# Mutations in a nanobody directed at a Moritella HPt domain

The site on this HPt domain-containing protein from Moritella poses a mixed chemical problem. Its helices present aliphatic side chains beside serines and charges of both signs, so a binder must cover a greasy patch without leaving buried polar groups unpaired.

Target sequence: MESTIINESVFSQLLVDVGEEMLPALVAVFNEETTERISDLQNLMVNIDNNKVAQSCHSIKSSAGTYGALIVQQHAEELEVMAKSNSTGEVQLKLPLLISSLQDAINALALRCD

Starting nanobody (VHH): EVQLVESGGGLVKPGGSLRLSCAASGFTFILFQMAWFRQAPGKEREFVSAINVKGSTYYADSVKGRFTISRDNAKNSLYLQMNSLRAEDTAVYYCARSAAFFGPIDEEDYEYWGQGTLVTVSS

Modelled complex:
């Protein structure tokens, strides 16, 4: 399966940058913070607040890019644009896609620690 | 819970120096890019300096050569050494933690902020 949820080149560079011994800490940090972001997004699905969606997506975009979670990064960027345009219907439709991709990234990184 | 607590602000004459500190807790400090921002009365908050996980530093043009950012990962602390202070450096200075580990200097990339410490440069 060559199409991966985590870009190998980006993630390998991250490990070089922080030190390969930090892999368990990197995965733990990603899991903890991404789980909290998923919870926040699920709450936003109940009553859309475009400003909060845009802020959350901006933070997710930056974090995902660092880890090489490029599918997450793309979804977050698209959603940030939609939220800033007050396109609430599109935001409502796309939030589940971002949430699903975040969960996929958590699962993919967990496998790297086995 | 992420907490950032700034200290070291005060009143200083032009040409003087101050060292700001930021005590961090509730997260794995060594893995995160940290930054200083400032907000002068009546102005928008602006970027001052950042330091990433590798120790690479970034400075706003207005402070380059006068300010030095540093971090002590063993003490979970971020510092800003401010030399050759000018009246226009008067502001509340904020410590901030990035949502990403590297690279971003935009205010929108910082999710966690301290309460701020006031620096006043006046005769």
């Amino acid at each position: 399966m060559e199409s991966t949820i985590i870009n190998e080149s980006v993630f390998s560079q991250l490990l070089v940058d922080v030190g390969e011994e930090m892999l368990p800490a990197l995965v733990a940090v990603f899991n903890e913070e991404t789980t909290e972001r998923i919870s926040d997004l699920q709450n936003l699905m109940v009553n859309i607040d475009n400003n909060k969606v845009a802020q959350s997506c901006h933070s997710i975009k930056s974090s995902a890019g660092t880890y090489g979670a490029l599918i997450v990064q793309q979804h977050a960027e698209e959603l940030e644009v939609m939220a800033k345009s007050n396109s609430t219907g599109e935001v409502q439709l796309k939030l589940p896609l971002l949430i699903s991709s975040l969960q996929d990234a958590i699962n993919a990184l967990a496998l790297r620690c086995d | 819970e992420v907490q950032l607590v700034e200290s070291g602000g005060g009143l200083v004459k032009p040409g003087g120096s101050l060292r700001l500190s930021c005590a961090a807790s509730g997260f794995t400090f060594i893995l995160f890019q940290m930054a200083w921002f400032r907000q002068a009365p009546g102005k928008e908050r602006e970027f001052v300096s950042a330091i990433n996980v590798k120790g690479s530093t970034y400075y706003a043009d207005s402070v380059k050569g006068r300010f030095t950012i540093s971090r002590d990962n063993a003490k979970n602390s971020l510092y800003l050494q401010m030399n050759s202070l000018r009246a226009e450096d008067t502001a509340v200075y904020y410590c901030a933690r990035s949502a990403a580990f590297f690279g971003p200097i935009d205010e929108e990339d910082y999710e966690y902020w301290g309460q701020g410490t006031l620096v006043t440069v006046s005769s």

All structures and effects described here come from prediction, and none from experiment. Residues are numbered sequentially along each chain, not by an antibody scheme. Every mutation is in the binder, and each mutant is compared with the parent sequence, the best design up to that point.

## Leu31Val and Ala99His

Valine in place of Leu31, with histidine in place of Ala99, is disfavored by the calculation. Leu31 in CDR1 covers the target's hydrophobic patch of Val18, Met22, Ala25, Leu26 and Val29, while Ala99 in CDR3 meets target Ser59. Valine may reach too little of the patch, or histidine may crowd the serine, but no reliable pose emerges to confirm either.

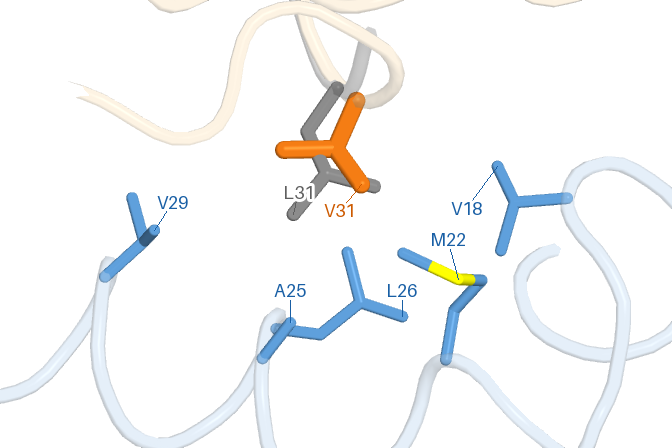
Leu31Val beside target Val18, Met22, Ala25, Leu26 and Val29, with the old side chain gray, the new one orange and target residues blue. Only one of the repeated predictions is pictured each time, with dashes for its possible hydrogen bonds; the text follows the consensus of the predictions, so the two can differ.

## Arg97Asn and Asp109Glu

With asparagine in place of Arg97 and glutamate in place of Asp109, predicted affinity is much lower. In the parent's CDR3, Arg97 forms a salt bridge with target Glu33, and Asp109 hydrogen-bonds to target His58 and Ser62. The mutant cannot be placed confidently, but asparagine lacks the charge, and the longer glutamate may misalign those bonds.

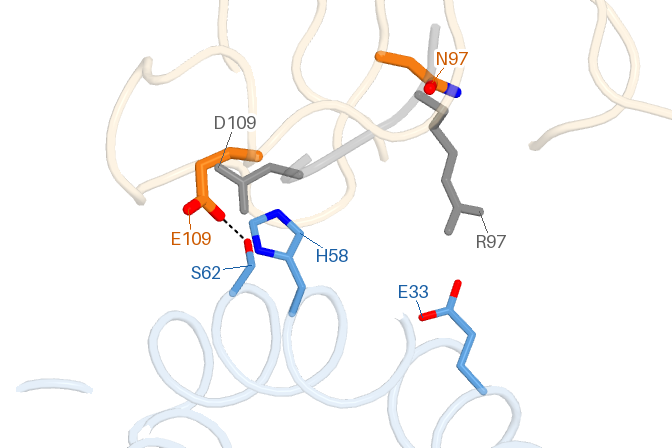
Arg97Asn and Asp109Glu with target Glu33, His58 and Ser62.

## Leu31Glu and Glu108Met

Glutamate in place of Leu31 and methionine in place of Glu108 make the modelled interaction far weaker. The pose becomes uncertain. A carboxylate is probably costly to bury in the hydrophobic patch, and methionine cannot keep the salt bridge from CDR3 Glu108 to target Lys84, although it removes a like charge near target Glu80.

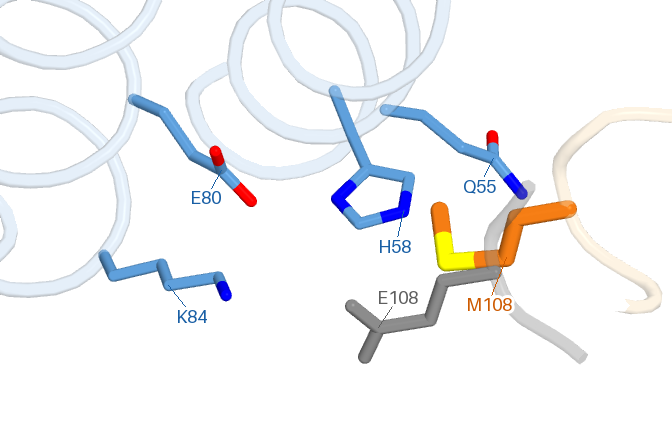
Glu108Met with target Gln55, His58, Glu80 and Lys84.

## Ala100Leu and Glu111Gln

Leucine in place of Ala100 and glutamine in place of Glu111, both in CDR3, lower predicted affinity. Ala100 rests on target Ser62, and Glu111 pairs with target Arg37 while hydrogen-bonding to target Ser59. Without a dependable pose, added bulk and lost charge are both plausible causes.

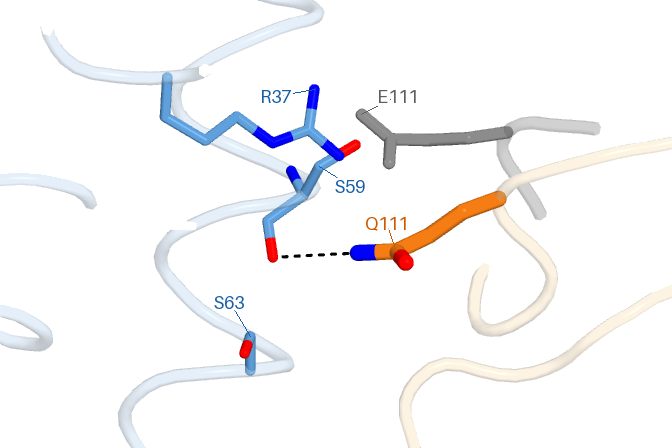
Glu111Gln with target Arg37, Ser59 and Ser63.

## Lys54Glu and Asp109His

Glutamate in place of Lys54, with histidine in place of Asp109, is strongly disfavored by the calculation. No clear binding mode remains. Lys54 in CDR2 forms a salt bridge with target Asp17, so reversing its charge probably brings repulsion, while histidine may disrupt the aspartate's hydrogen bonds.

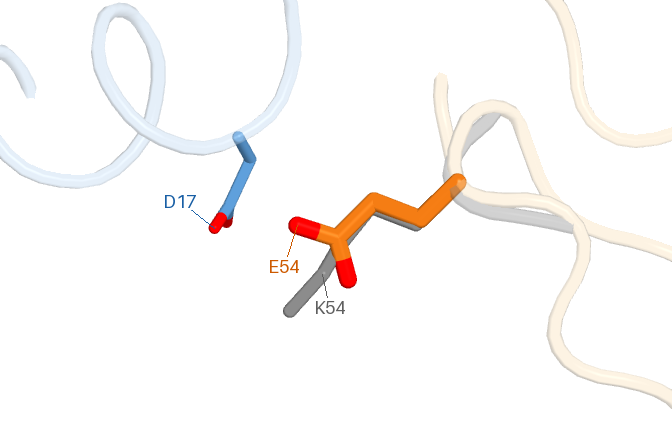
Lys54Glu near target Asp17, with the mutant laid onto the parent's pose.

## Ile30Val and Ala99Asp

With valine in place of Ile30 and aspartate in place of Ala99, the modelled interaction gets much weaker. Ile30 in CDR1 only grazes target Met22. The likelier cause is the new acid where alanine meets target Ser59, although the mutant's placement is unresolved.

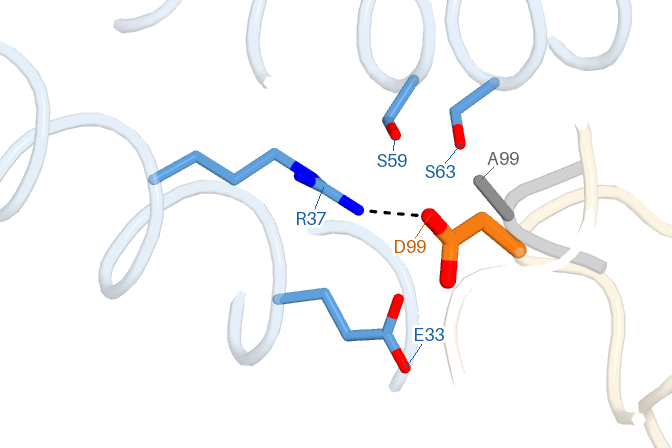
Ala99Asp with target Glu33, Arg37, Ser59 and Ser63.

## Ala100Arg and Tyr112Leu

Arginine in place of Ala100 and leucine in place of Tyr112 sharply lower predicted affinity. Tyr112 in CDR3 has no persistent target contact, whereas arginine may be too large for the space beside target Ser62. The modelled complex is too uncertain to confirm this.

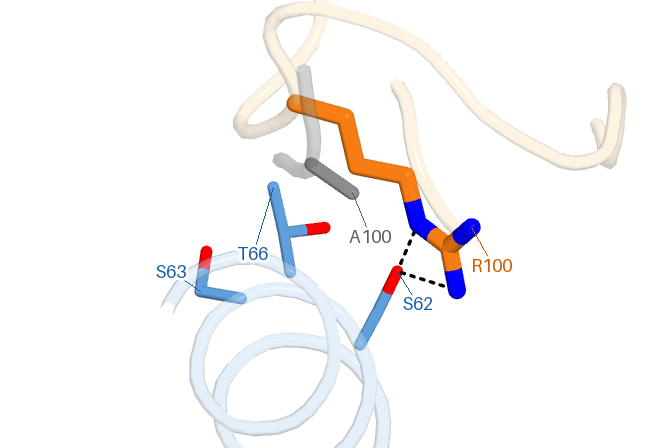
Ala100Arg with target Ser62, Ser63 and Thr66.

## Ala100Gly and Phe102Val

Glycine in place of Ala100 and valine in place of Phe102 weaken the modelled interaction. Phe102 in CDR3 lies against target Leu14, Asp17, Val18 and Thr66, but valine only brushes Thr66. Glycine scarcely reaches target Ser62, and binder Leu31 loses target Leu26. Reduced packing is the probable cost.

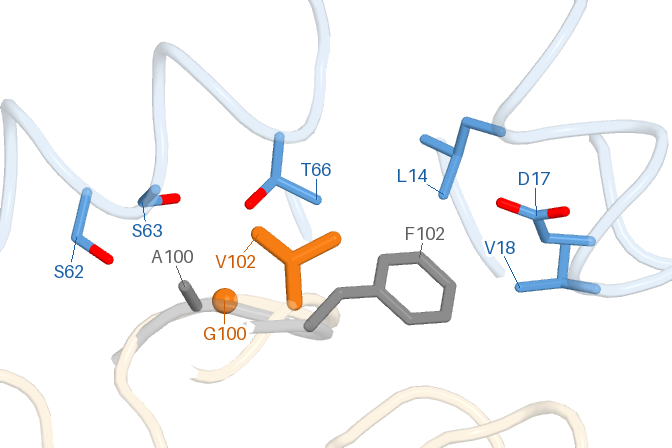
Ala100Gly and Phe102Val with target Leu14, Asp17, Val18, Ser62 and Thr66.

## Phe101Trp and Phe102Thr

Tryptophan in place of Phe101, with threonine in place of Phe102, is disfavored by the calculation. Phe101 in CDR3 contacts target Leu26, Val29, Thr66 and Tyr67. The mutant has no trustworthy pose, but the indole may overfill this space while threonine gives up the neighboring ring's packing.

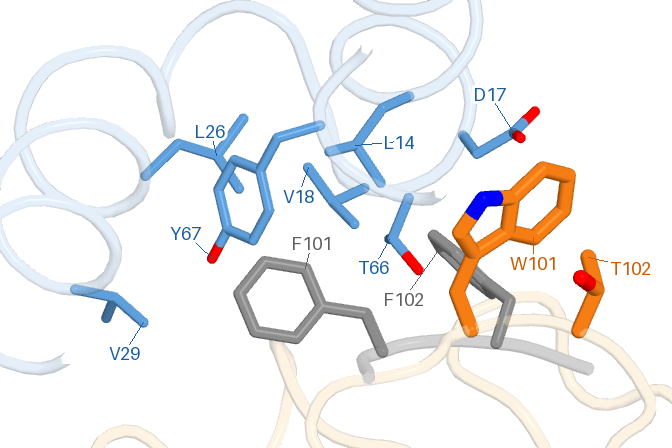
Phe101Trp and Phe102Thr with target Leu14, Val18, Leu26, Val29, Thr66 and Tyr67.

## Ile30Thr and Arg97Thr

With threonine in place of both Ile30 and Arg97, predicted affinity is far lower. For a second time, removing Arg97 accompanies loss of a defined pose, suggesting that its bridge to target Glu33 matters, though neither mutant isolates it. The starting design remains the parent sequence.

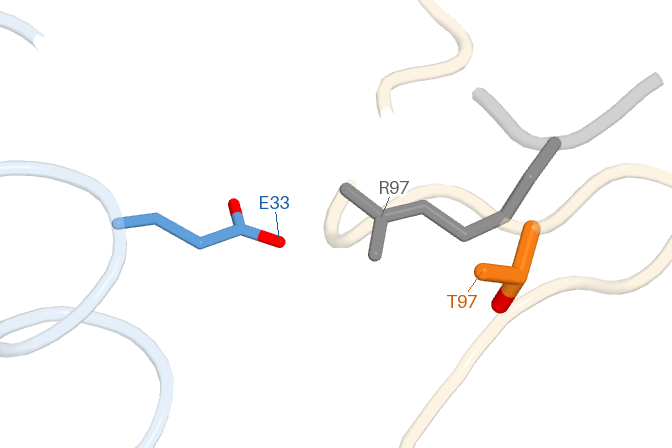
Arg97Thr with target Glu33.

## Thr28Met and Phe101Val

Methionine in place of Thr28 and valine in place of Phe101 strengthen the modelled interaction. Thr28 in CDR1 hardly reaches target Val29, whereas methionine lies across both Ala25 and Val29. Val101 keeps target Thr66 and trades the ring's other partners for target Leu14. The new packing may outweigh the loss of binder Val53's contact with target Val18 and of binder Asp109's hydrogen bond to target Ser62. Both mutations are carried forward.

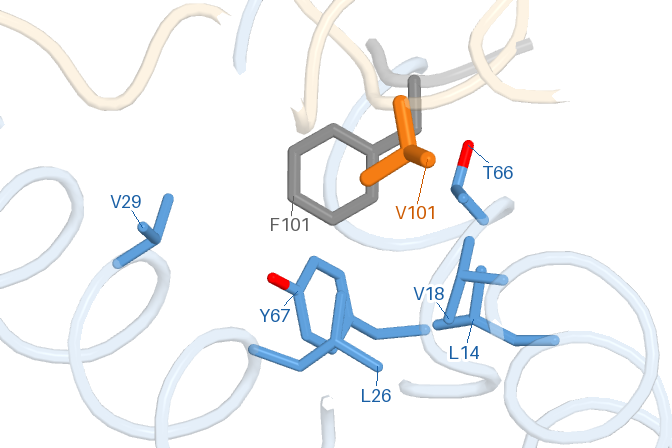
Phe101Val with target Leu14, Leu26, Val29, Thr66 and Tyr67.

## Leu31Phe and Ala99Pro

Phenylalanine in place of Leu31, with proline in place of Ala99, is heavily disfavored by the calculation. The ring adds bulk at the hydrophobic patch, and proline constrains the backbone facing target Ser59. With no convincing pose, contacts cannot explain the result, and the pair is dropped.

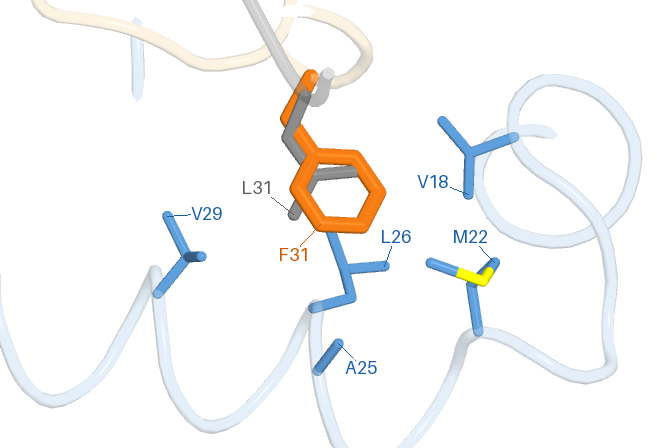
Leu31Phe with target Val18, Met22, Ala25, Leu26 and Val29.

## Leu31Phe and Val101Pro

With phenylalanine in place of Leu31 and proline in place of Val101, predicted affinity is higher. Phe31 keeps leucine's partners and adds target Val18, which leucine no longer reaches in this parent. Pro101 retains target Leu14 and Thr66 and may stiffen the loop usefully. Binder Ala100 and Phe102 lose their packing against target Ser62 and Val18, respectively. Both mutations join the parent sequence.

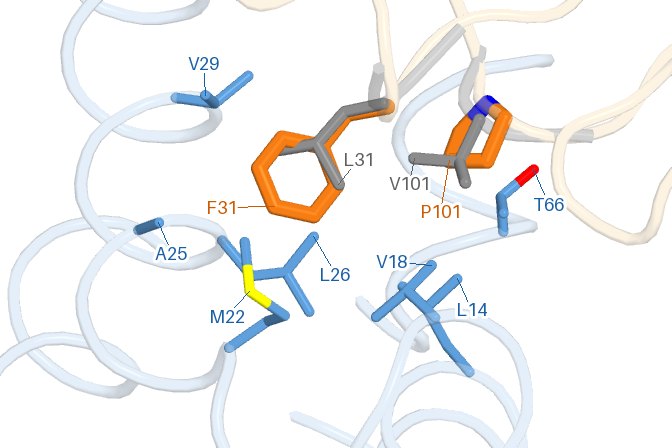
Leu31Phe and Val101Pro with target Leu14, Val18, Met22, Leu26, Val29 and Thr66.

## Ala99Pro and Pro104Gly

Proline in place of Ala99, with glycine in place of Pro104, is favored by the calculation. Pro99 meets target Ser59 as alanine does, and Gly104 gives up a glancing contact with target Ser62. Binder Glu111 stops packing against Ser59, so the contacts offer no evident gain. Phe31 and Pro99 fare badly together alongside Val101 and Pro104, which suggests that the shape of CDR3 decides their effect. Both mutations are kept.

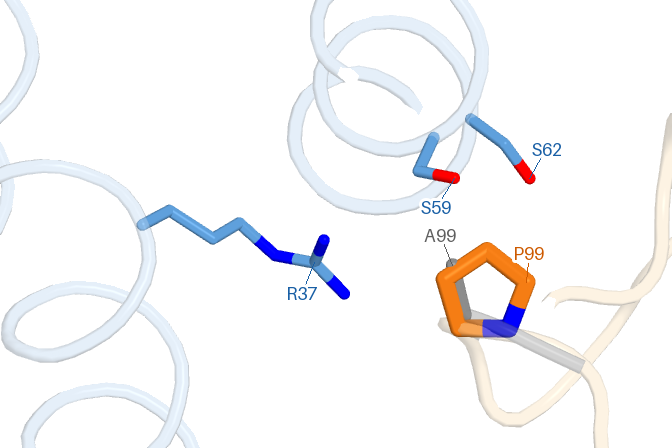
Ala99Pro with target Arg37, Ser59 and Ser62.

## Glu108Tyr and Tyr112Phe

Tyrosine in place of Glu108 and phenylalanine in place of Tyr112 leave predicted affinity about the same. Glu108 sits on target His58 near the like-charged Glu80. Tyr108 contacts target Gln55, His58 and Lys84 and hydrogen-bonds to the backbone of target Ala54, while Phe112 loses a faint contact with target Glu36. The added contacts bring no net computed benefit, and the parent sequence stands.

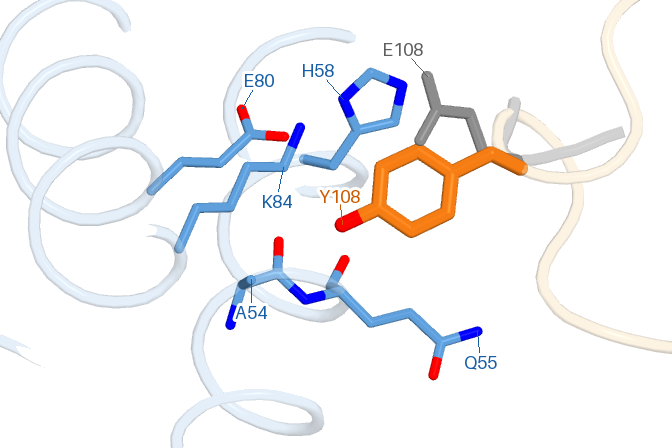
Glu108Tyr with target Ala54, Gln55, His58, Glu80 and Lys84.

## Phe31Leu and Ile105Val

With leucine in place of Phe31 and valine in place of Ile105, the modelled interaction is essentially unchanged. Leucine covers the same patch as the ring, and CDR3 position 105 has no lasting target contact either way. This hints that the earlier gain owes more to Pro101 than to Phe31. Neither mutation is retained.

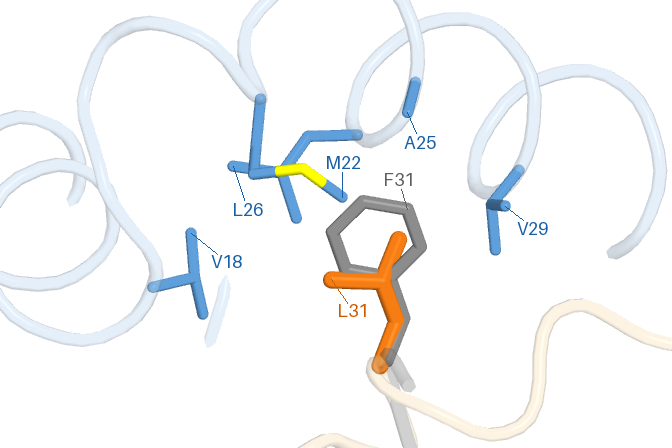
Phe31Leu with target Val18, Met22, Ala25, Leu26 and Val29.

## The final design and what the predictions favor

The best design carries Met28, Phe31, Pro99, Pro101 and Gly104. Its interface is confidently modelled, and its predicted affinity is far higher than that of the starting nanobody.

Final sequence: EVQLVESGGGLVKPGGSLRLSCAASGFMFIFFQMAWFRQAPGKEREFVSAINVKGSTYYADSVKGRFTISRDNAKNSLYLQMNSLRAEDTAVYYCARSPAPFGGIDEEDYEYWGQGTLVTVSS

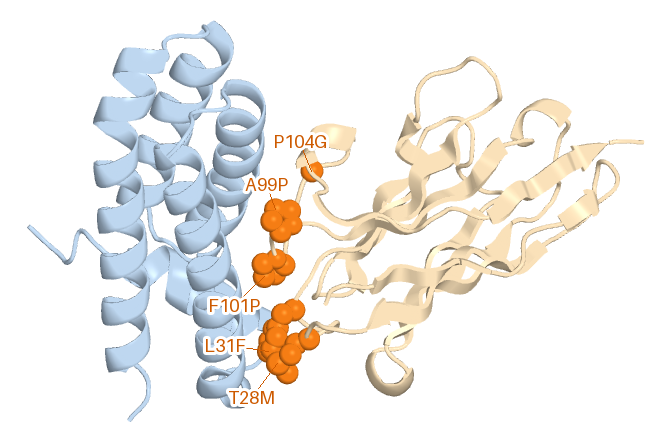
The final complex, with the target pale blue, the binder pale orange and side chains that differ from the start as orange spheres.

The predictions favor nonpolar cover for the target's hydrophobic patch: methionine at binder position 28, leucine or phenylalanine at 31, and the unvaried Phe32 against target Val29. In CDR3 they favor compact residues at 99 to 101, notably Pro99 and Pro101 together with Gly104, followed by a ring at 102 against target Asp17 and Thr66. Around this core, binder Lys54, Arg97 and Glu111 pair with target Asp17, Glu33 and Arg37, respectively, and binder Asp109 hydrogen-bonds to target His58.

Because all mutations come in pairs, preferences at single positions remain inferences. On that basis, the calculations argue against altering those polar partners, placing acids at binder positions 31 or 99, adding bulk at 100, or shrinking Phe102.